Q: The target is a 2Fe-2S ferredoxin-type domain-containing protein from Pseudomonadota: MPPLNIVTFEHNGQTIAVEPGTRLIAAARQAGIFITSDCGGAGECGKCFVTIRDAEAPTPLDLRHVPPDRLVDGARLSCQYIVRRDCSVYIPPGKRRLNRFD

The starting antibody Fv, with heavy (HC) and light (LC) chains each numbered sequentially, is: VH: QVQLQQSGAELVRPGTSVKVSCKASGYTFTYYEMQWIKQRPGQGLEWIGVISPGEGAADYNANFKGKATLTADKSSSIVYMQLSSLTSDDSAVYFCARHSRPHWDALEYWGQGTTLTVSS VL: DVVMTQTPLSLPVSLGDQASISCSSSQSLTGGNGVSYLHWYLQKPGQSPKLLIYKASNRASGVPDRFSGSGSGTYFTLKISRVEAEDLGVYFCSQTIGAPYTFGGGTKLEIK

Modelled complex:
Amino acid sequence: MPPLNIVTFEHNGQTIAVEPGTRLIAAARQAGIFITSDCGGAGECGKCFVTIRDAEAPTPLDLRHVPPDRLVDGARLSCQYIVRRDCSVYIPPGKRRLNRFD
Amino acid sequence: QVQLQQSGAELVRPGTSVKVSCKASGYTFTYYEMQWIKQRPGQGLEWIGVISPGEGAADYNANFKGKATLTADKSSSIVYMQLSSLTSDDSAVYFCARHSRPHWDALEYWGQGTTLTVSS
Amino acid sequence: DVVMTQTPLSLPVSLGDQASISCSSSQSLTGGNGVSYLHWYLQKPGQSPKLLIYKASNRASGVPDRFSGSGSGTYFTLKISRVEAEDLGVYFCSQTIGAPYTFGGGTKLEIK
């Protein structure tokens, strides 16, 4: 069995185990956390970024939509970020919805 | 330079409400959360909550749910904290604070504090 | 909630002394990335708290190298190698591993 990756949500201390290759937004959903998702690759993802500790290198979409000084801090588009190892992520209250259809 | 300028001291009566402001300058207001911290005289520091100023959404310490309400005005770059049903336990200095970059979870920038005195 | 405990509550010193302040937590402050989410602040009389050390051991900008932080897990230490008058005040540790964010009760560094 391939090992699962542990995602820690820093706003509440919650953890979830996901299969390698799970997108961060999907990992959050499995944990009951509904990240703003109206930007699945559209030009609006600049408001949907979250901060990831020791984040992987930015994608071209991250470079386009995430403010440059936030990229240095580990900000990445949650809809594009692939969980390949254990990670910690901060999701501010402004990036969370009460349910997945907001 | 990042600056957080808070409103002045308040002397208010029990049972009333008060609204404290924190004006931010020197950075892009909507890119950073704003925290609020309470300090009673001779006491430690107590986290009240955090607001995302762009969206207006907030998380609260359970001890302050129903007591504190955080709001933001993007056009003026001001965050507000309203405290309701005031009692003497609410007498304290209140700080707004913002996390640093790249260390967003450590509070590098602090307002000067707003002293609230609740007196009959 | 994560409980933060500081010792001592008061630390009388002479100028030039070494000083050591401890902070413990009711839970590990280690995130999934191995980082310790423990920070130190100094509050001088009449002032706002000022960040000294972030993530256990990193000095904030402008903080002299006589300040050092160490520790991991649930136990952390702030050391001042040679206390100066400008170092007097109340020191707080804080955790940001999870909400609600909490602070230690403070340690007052004061002249004997």

A: Every structure and binding effect here is a computed prediction, not a measurement.

Q: The first design combines HC Tyr31Ile, Asp59Trp and Asp105Tyr with LC Tyr37Asn. On the target, HC Tyr31 touches Pro67 and Arg70, HC Asp59 meets Pro93 and Arg96, HC Asp105 pairs with Arg53, and LC Tyr37 hydrogen-bonds to Glu10 and Arg53. Is this harmful or helpful?

A: Very harmful, the prediction says. No reliable binding pose emerges. Removing two salt bridges to target arginines may contribute, but no edit is isolated.

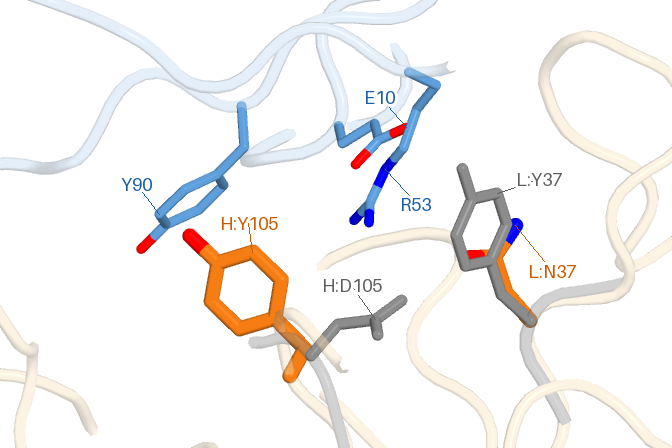
HC Asp105Tyr and LC Tyr37Asn are overlaid on the earlier pose, with old side chains gray, new ones orange, and target Glu10, Arg53 and Tyr90 blue. These views use one predicted model apiece and draw its polar contacts as dashes; the description keeps to bonds found in a majority of the models.

Q: HC Ala57 rests against target Pro93, and LC Asn33 grazes target Arg53, Asp54 and Ser88. Can I order HC Ala57Pro with LC Asn33Tyr without worrying about losing binding?

A: No, predicted binding drops sharply, and the antibody's placement becomes uncertain. Proline may distort its loop, or tyrosine may be too bulky.

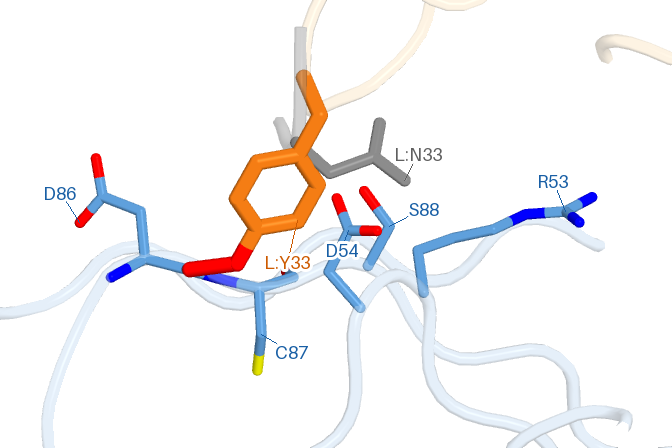
LC Asn33Tyr is shown near target Arg53, Asp54 and Ser88.

Q: HC Glu33 touches target Pro92, and HC Pro102 touches target Asp73. Is it true that HC Glu33Gln and Pro102Asn, with HC Asp59Thr and LC Asn33His at the sites already described, would leave binding unaffected?

A: No, it is expected to fall steeply, with no convincing complex. Losing the salt bridge to target Arg96 is one possible cause.

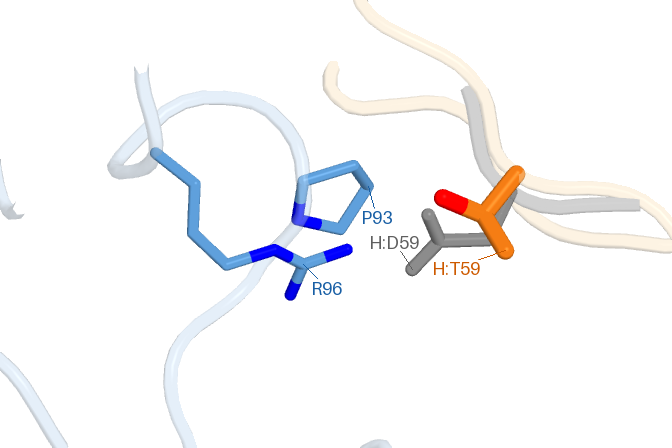
HC Asp59Thr is overlaid on the earlier pose beside target Pro93 and Arg96.

Q: HC Trp104 lies against target Tyr90, while LC Gly31 hardly reaches target Ser88. Do HC Trp104Tyr and LC Gly31His harm or help?

A: They help in the prediction, and this becomes the working design. HC Tyr104 still meets target Tyr90, while LC His31 contacts target Arg53 and hydrogen-bonds to Ser88. The pose shifts, adding a salt bridge from HC Arg101 to target Asp69, contact between LC Asn33 and target Asp54, and a backbone hydrogen bond from LC Thr96 to target Arg53. Some contacts go, including LC Tyr37's hydrogen bond to target Glu10. Histidine plausibly fills a polar gap, though either edit could drive the gain.

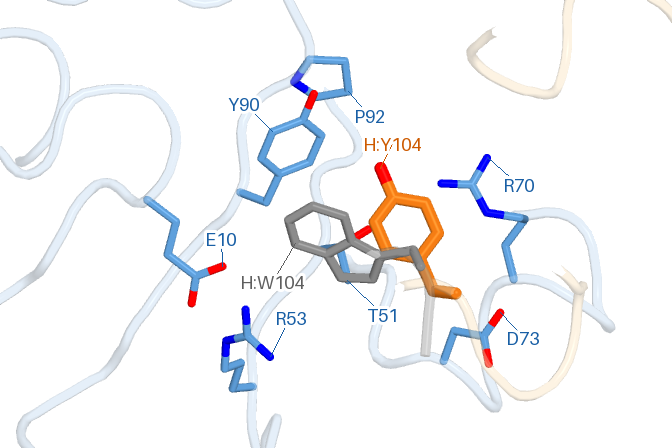
HC Trp104Tyr is shown with target Thr51, Asp73 and Tyr90.

Q: LC Val35 has no lasting contact with the target. Can I safely order LC Val35Ile?

A: Yes, predicted binding holds steady. Isoleucine makes no stable contact either, which probably explains it. The working design keeps valine.

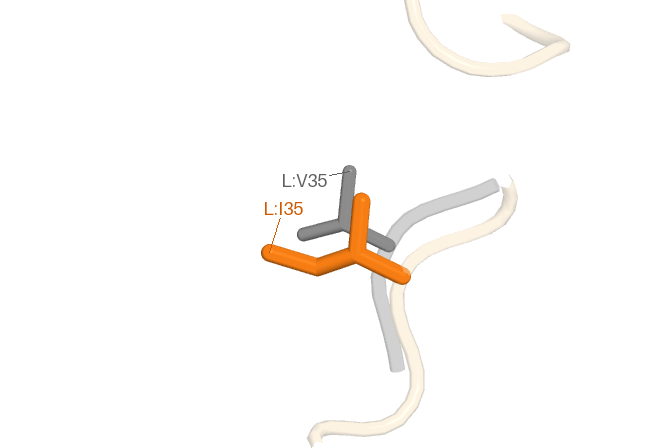
LC Val35Ile is shown with no target residue close enough to draw.

Q: LC Gly32 now lacks any consistent target contact. Is it true that LC Gly32Phe would leave binding unaffected?

A: No, modelled binding rises, and the edit joins the working design. The ring lies against target Asp86 and Cys87, apparently covering surface that glycine cannot reach. Elsewhere, HC Tyr32 gains contact with target Arg70, and HC Pro102 with target Thr51 and Asp73, while HC Arg101 and Tyr104 let go of target Asp69 and Tyr90, respectively.

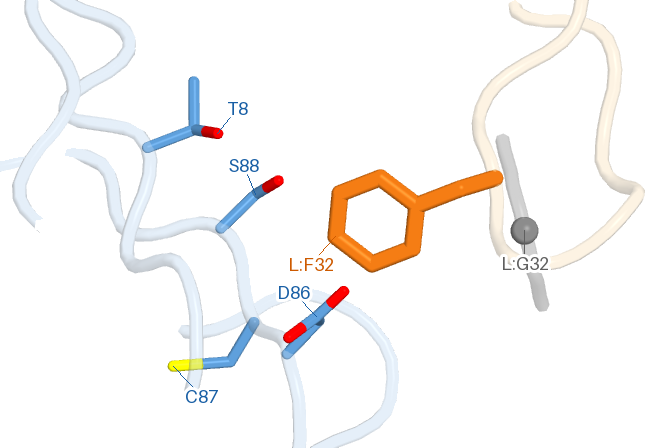
LC Gly32Phe is shown beside target Asp86, Cys87 and Ser88.

Q: Next come HC Ser100Gly and His103Ser with LC Ala99Tyr and Pro100Leu. HC Ser100 brushes target Asp73, which HC His103 touches while hydrogen-bonding to the target's Val72 backbone. LC Ala99 skims target Glu10 and His11, and LC Pro100 has no regular partner. Harmful or helpful?

A: Helpful, as computed, and all four enter the working design. LC Tyr99 settles against target Glu10. HC Gly100 still only brushes target Asp73, and HC Ser103 and LC Leu100 hold no contact. HC Tyr104 takes over target Thr51 and Asp73 from HC Pro102 and regains target Tyr90. Smaller neighbors may let that ring seat better, but the credit cannot be divided.

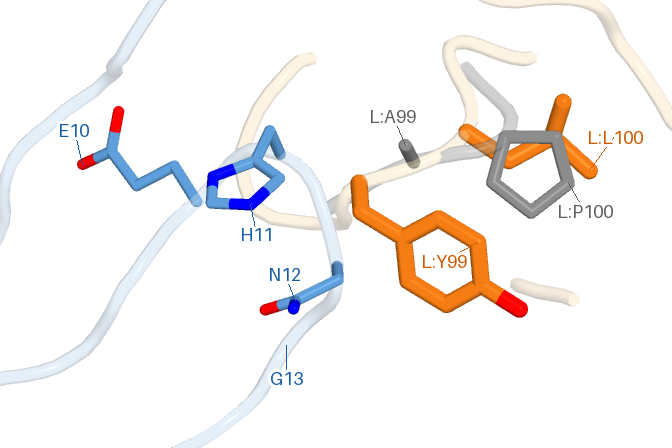
LC Ala99Tyr and Pro100Leu are shown near target Glu10, His11 and Asn12.

Q: With LC Tyr99 against target Glu10, can I order LC Tyr99Lys without losing binding?

A: Yes, binding is expected to stay level. Lysine touches target Asn12 instead, and HC Tyr104 adds contact with target Arg53. The ring at LC 99 seems dispensable, though the working design retains it.

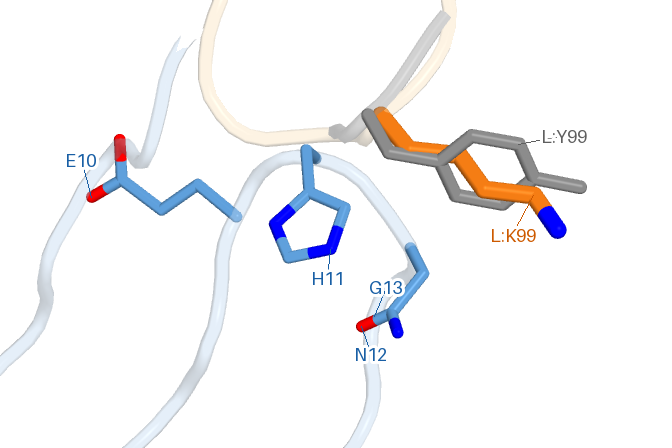
LC Tyr99Lys is shown near target Glu10 and Asn12.

Q: On the target, HC Tyr31 meets Pro67 and Arg70, HC Val50 meets Pro93, HC Gly100 grazes Asp73, and LC Phe32 covers Asp86 and Cys87. Would HC Tyr31Lys, Val50Ala and Gly100Arg with LC Phe32Trp leave binding unaffected?

A: No, predicted binding falls heavily, leaving no trustworthy pose. Lost packing against the target prolines or crowding by the new arginine could be responsible.

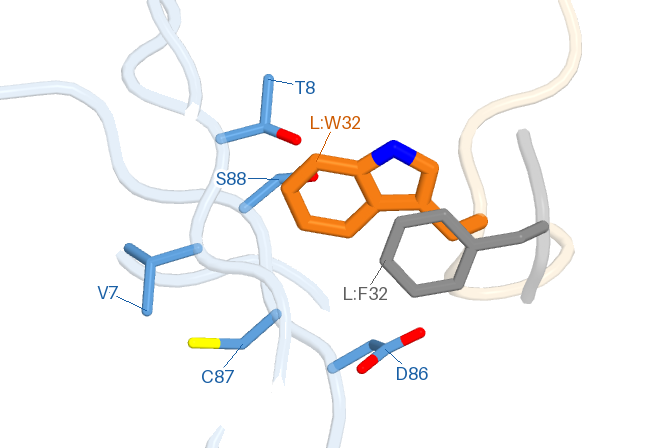
LC Phe32Trp is overlaid on the earlier pose near target Asp86 and Cys87.

Q: Consider HC Glu55Asp, His99Glu and Arg101Val with LC Tyr37Gln. On the target, HC Glu55 touches Gly94, HC His99 skims Arg70 and Asp73, HC Arg101 touches Val72 and again pairs with Asp69, and LC Tyr37 leans on Arg53. Is the set harmful or helpful?

A: Severely harmful in the prediction, with no dependable placement. Removing a positive charge and adding a negative one near target Asp69 and Asp73 may be unfavorable, although the other edits could matter too.

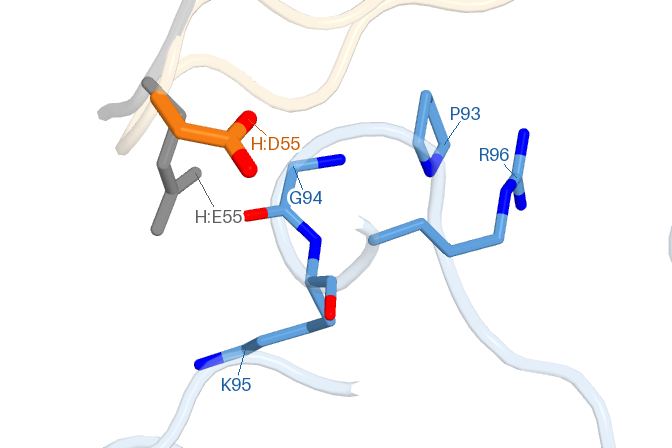
HC Glu55Asp is overlaid on the earlier pose near target Gly94 and Lys95.

Q: Can I order HC Tyr31Trp, Glu33His, Glu55Gly and Gly100Tyr without worry? In order, the old residues touch target Pro67 and Arg70, Pro92, Gly94 and, faintly, Asp73.

A: No, expected binding is far weaker. The complex is too uncertain for contacts to explain why, though three larger rings might crowd the interface.

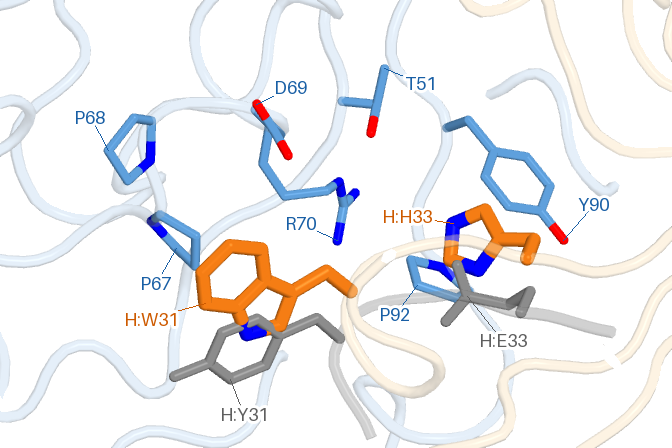
HC Tyr31Trp and Glu33His are shown with target Pro67, Arg70 and Pro92.

Q: HC Ser52 hydrogen-bonds to the backbone of target Gly94. Is it true that HC Ser52Arg would leave binding unaffected?

A: No, this edit alone causes a large predicted drop, and no credible pose remains. Serine's short hydroxyl probably suits a close approach to the target backbone that leaves no room for arginine.

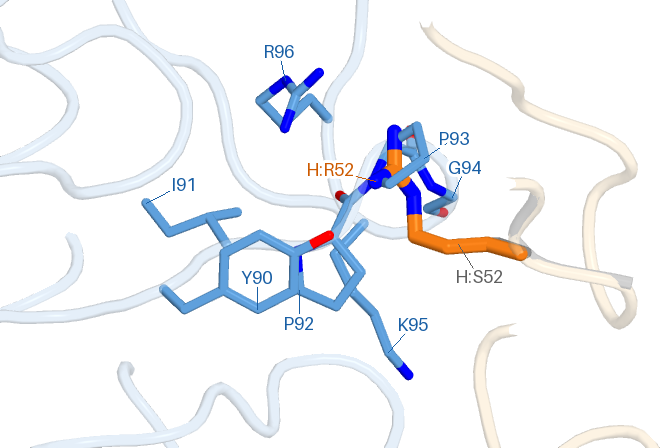
HC Ser52Arg is overlaid on the earlier pose beside target Pro93, Gly94 and Lys95.

Q: What about HC Tyr32Arg with LC His31Lys, Phe32Tyr and Tyr37Ile? On the target, HC Tyr32 contacts Arg70, LC His31 contacts Arg53 and Ser88, LC Phe32 covers Asp86 and Cys87, and LC Tyr37 meets Arg53. Harmful or helpful?

A: Strongly harmful, as modelled, despite new salt bridges. HC Arg32 pairs with target Asp69 and Asp73 but sits against target Arg70. LC Lys31 pairs with target Glu10 but approaches target Arg53 and gives up Ser88. LC Tyr32 and Ile37 preserve their packing, and the tyrosine adds a hydrogen bond to the target's Ser88 backbone. HC Tyr104 loses target Asp73, and LC Thr96 loses its bond to target Arg53. Repulsion between positive charges, plus these losses, may outweigh the gains.

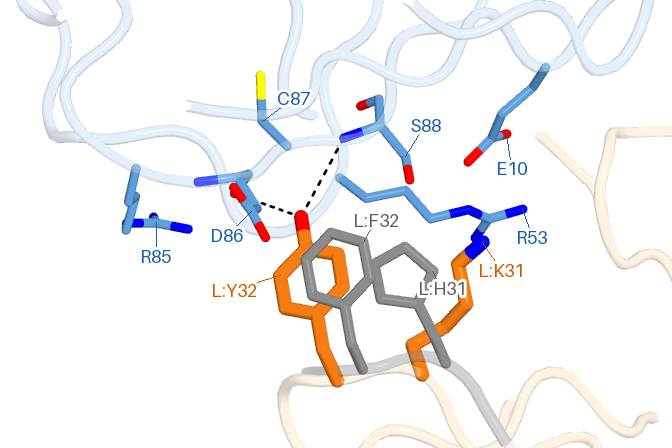
LC Phe32Tyr and His31Lys are shown with target Glu10, Arg53, Asp86 and Ser88.

Q: On the target, HC Ser52 bonds to Gly94, HC Ala58 grazes Pro93, and LC Tyr37 rests on Arg53, which LC Ile97 just reaches. Can I safely order HC Ser52Arg and Ala58Ser with LC Tyr37Arg and Ile97Lys?

A: No, computed binding plunges, with no clear pose. HC Ser52Arg is damaging alone and may suffice, while extra positive charge near target Arg53 could add to the harm.

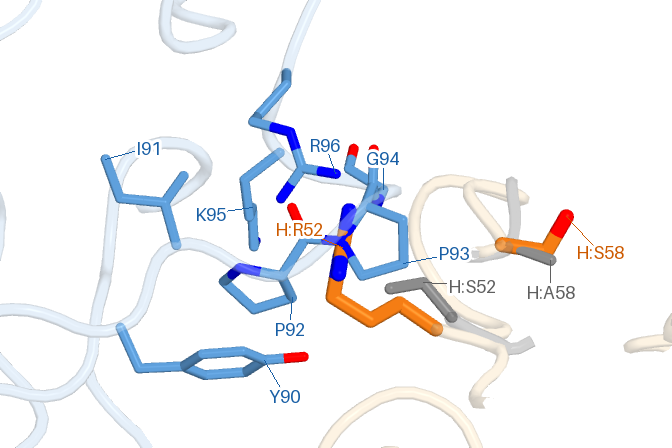
HC Ser52Arg and Ala58Ser are overlaid on the earlier pose near target Pro93 and Gly94.

Q: LC Asn33 now sits against target Asp54 and hydrogen-bonds to it. Would LC Asn33Phe leave binding unchanged?

A: No, predicted binding drops greatly. Phenylalanine finds no stable contact, the pose shifts, and LC His31 loses its hydrogen bond to target Ser88. The site seems to suit a small polar side chain, consistent with the earlier designs carrying tyrosine or histidine there.

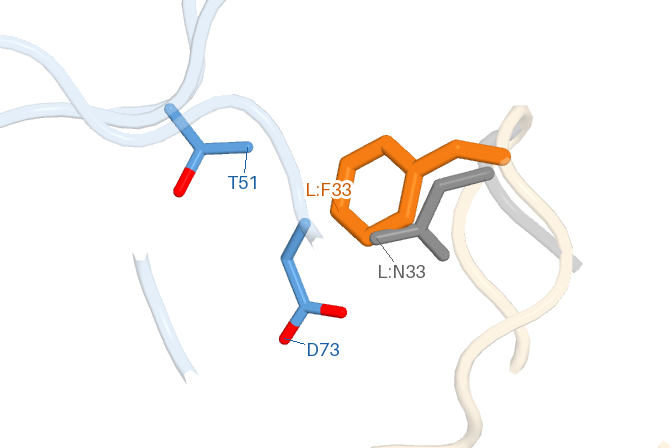
LC Asn33Phe is shown with target Thr51 and Asp73, with the old binder overlaid on the new pose.

Q: Target Arg53 forms a salt bridge with HC Asp105 and a hydrogen bond with the backbone of LC Thr96. Are HC Asp105Glu and LC Thr96Trp harmful or helpful?

A: Neither; the prediction is roughly neutral, so the working design stands. Both interactions survive, presumably because glutamate keeps the charge and the backbone bond needs no particular side chain. LC Trp96 adds contact with target Tyr90, while HC Tyr104 trades target Asp73 for Arg53.

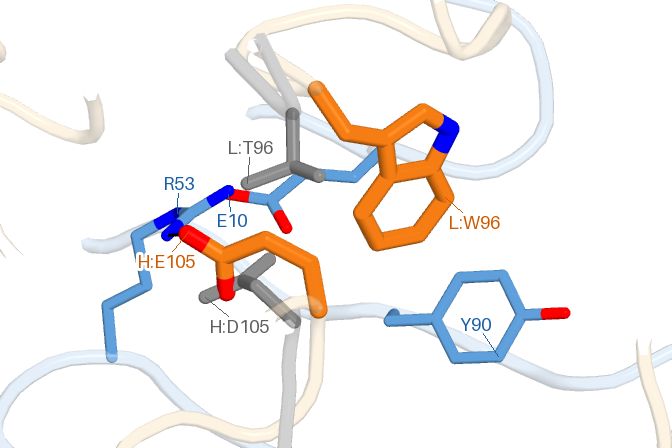
LC Thr96Trp and HC Asp105Glu are shown with target Glu10, Arg53 and Tyr90.

Q: Which design comes out best overall?

A: The one carrying HC Ser100Gly, His103Ser and Trp104Tyr with LC Gly31His, Gly32Phe, Ala99Tyr and Pro100Leu. It has a confidently modelled interface and is predicted to bind far better than the start: VH: QVQLQQSGAELVRPGTSVKVSCKASGYTFTYYEMQWIKQRPGQGLEWIGVISPGEGAADYNANFKGKATLTADKSSSIVYMQLSSLTSDDSAVYFCARHGRPSYDALEYWGQGTTLTVSS VL: DVVMTQTPLSLPVSLGDQASISCSSSQSLTHFNGVSYLHWYLQKPGQSPKLLIYKASNRASGVPDRFSGSGSGTYFTLKISRVEAEDLGVYFCSQTIGYLYTFGGGTKLEIK

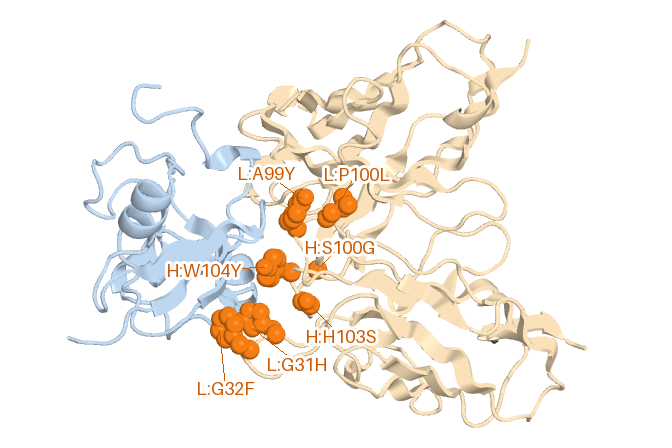
The whole final complex shows the target pale blue, the binder pale orange, and side chains that differ from the start as orange spheres.

Q: What does this target want from a binder?

A: The predictions favor a close fit along target Pro92 to Gly94, supplied by HC Glu33, Val50, Glu55, Ala57 and the small hydrogen-bonding HC Ser52. They also favor retaining complementary charges: HC Asp59 for target Arg96, HC Arg101 for target Asp69, and either acid at HC 105 for target Arg53. Tyrosines provide packing, with HC 31 and 32 at target Arg70, HC 104 at target Tyr90, and LC 37 at target Arg53. Most of these preferences are inferred from combined edits.

In the first LC binding loop, the favored set is His31 at target Ser88, Phe32 over target Asp86 and Cys87, and Asn33 at target Asp54. LC Phe32 is the only gain traced to a single edit, while LC 35 tolerates isoleucine and LC 99 lysine. The predictions argue against arginine at HC 52, rings at LC 33 and, more tentatively, new positive charges beside target Arg53 or Arg70, even when they form salt bridges.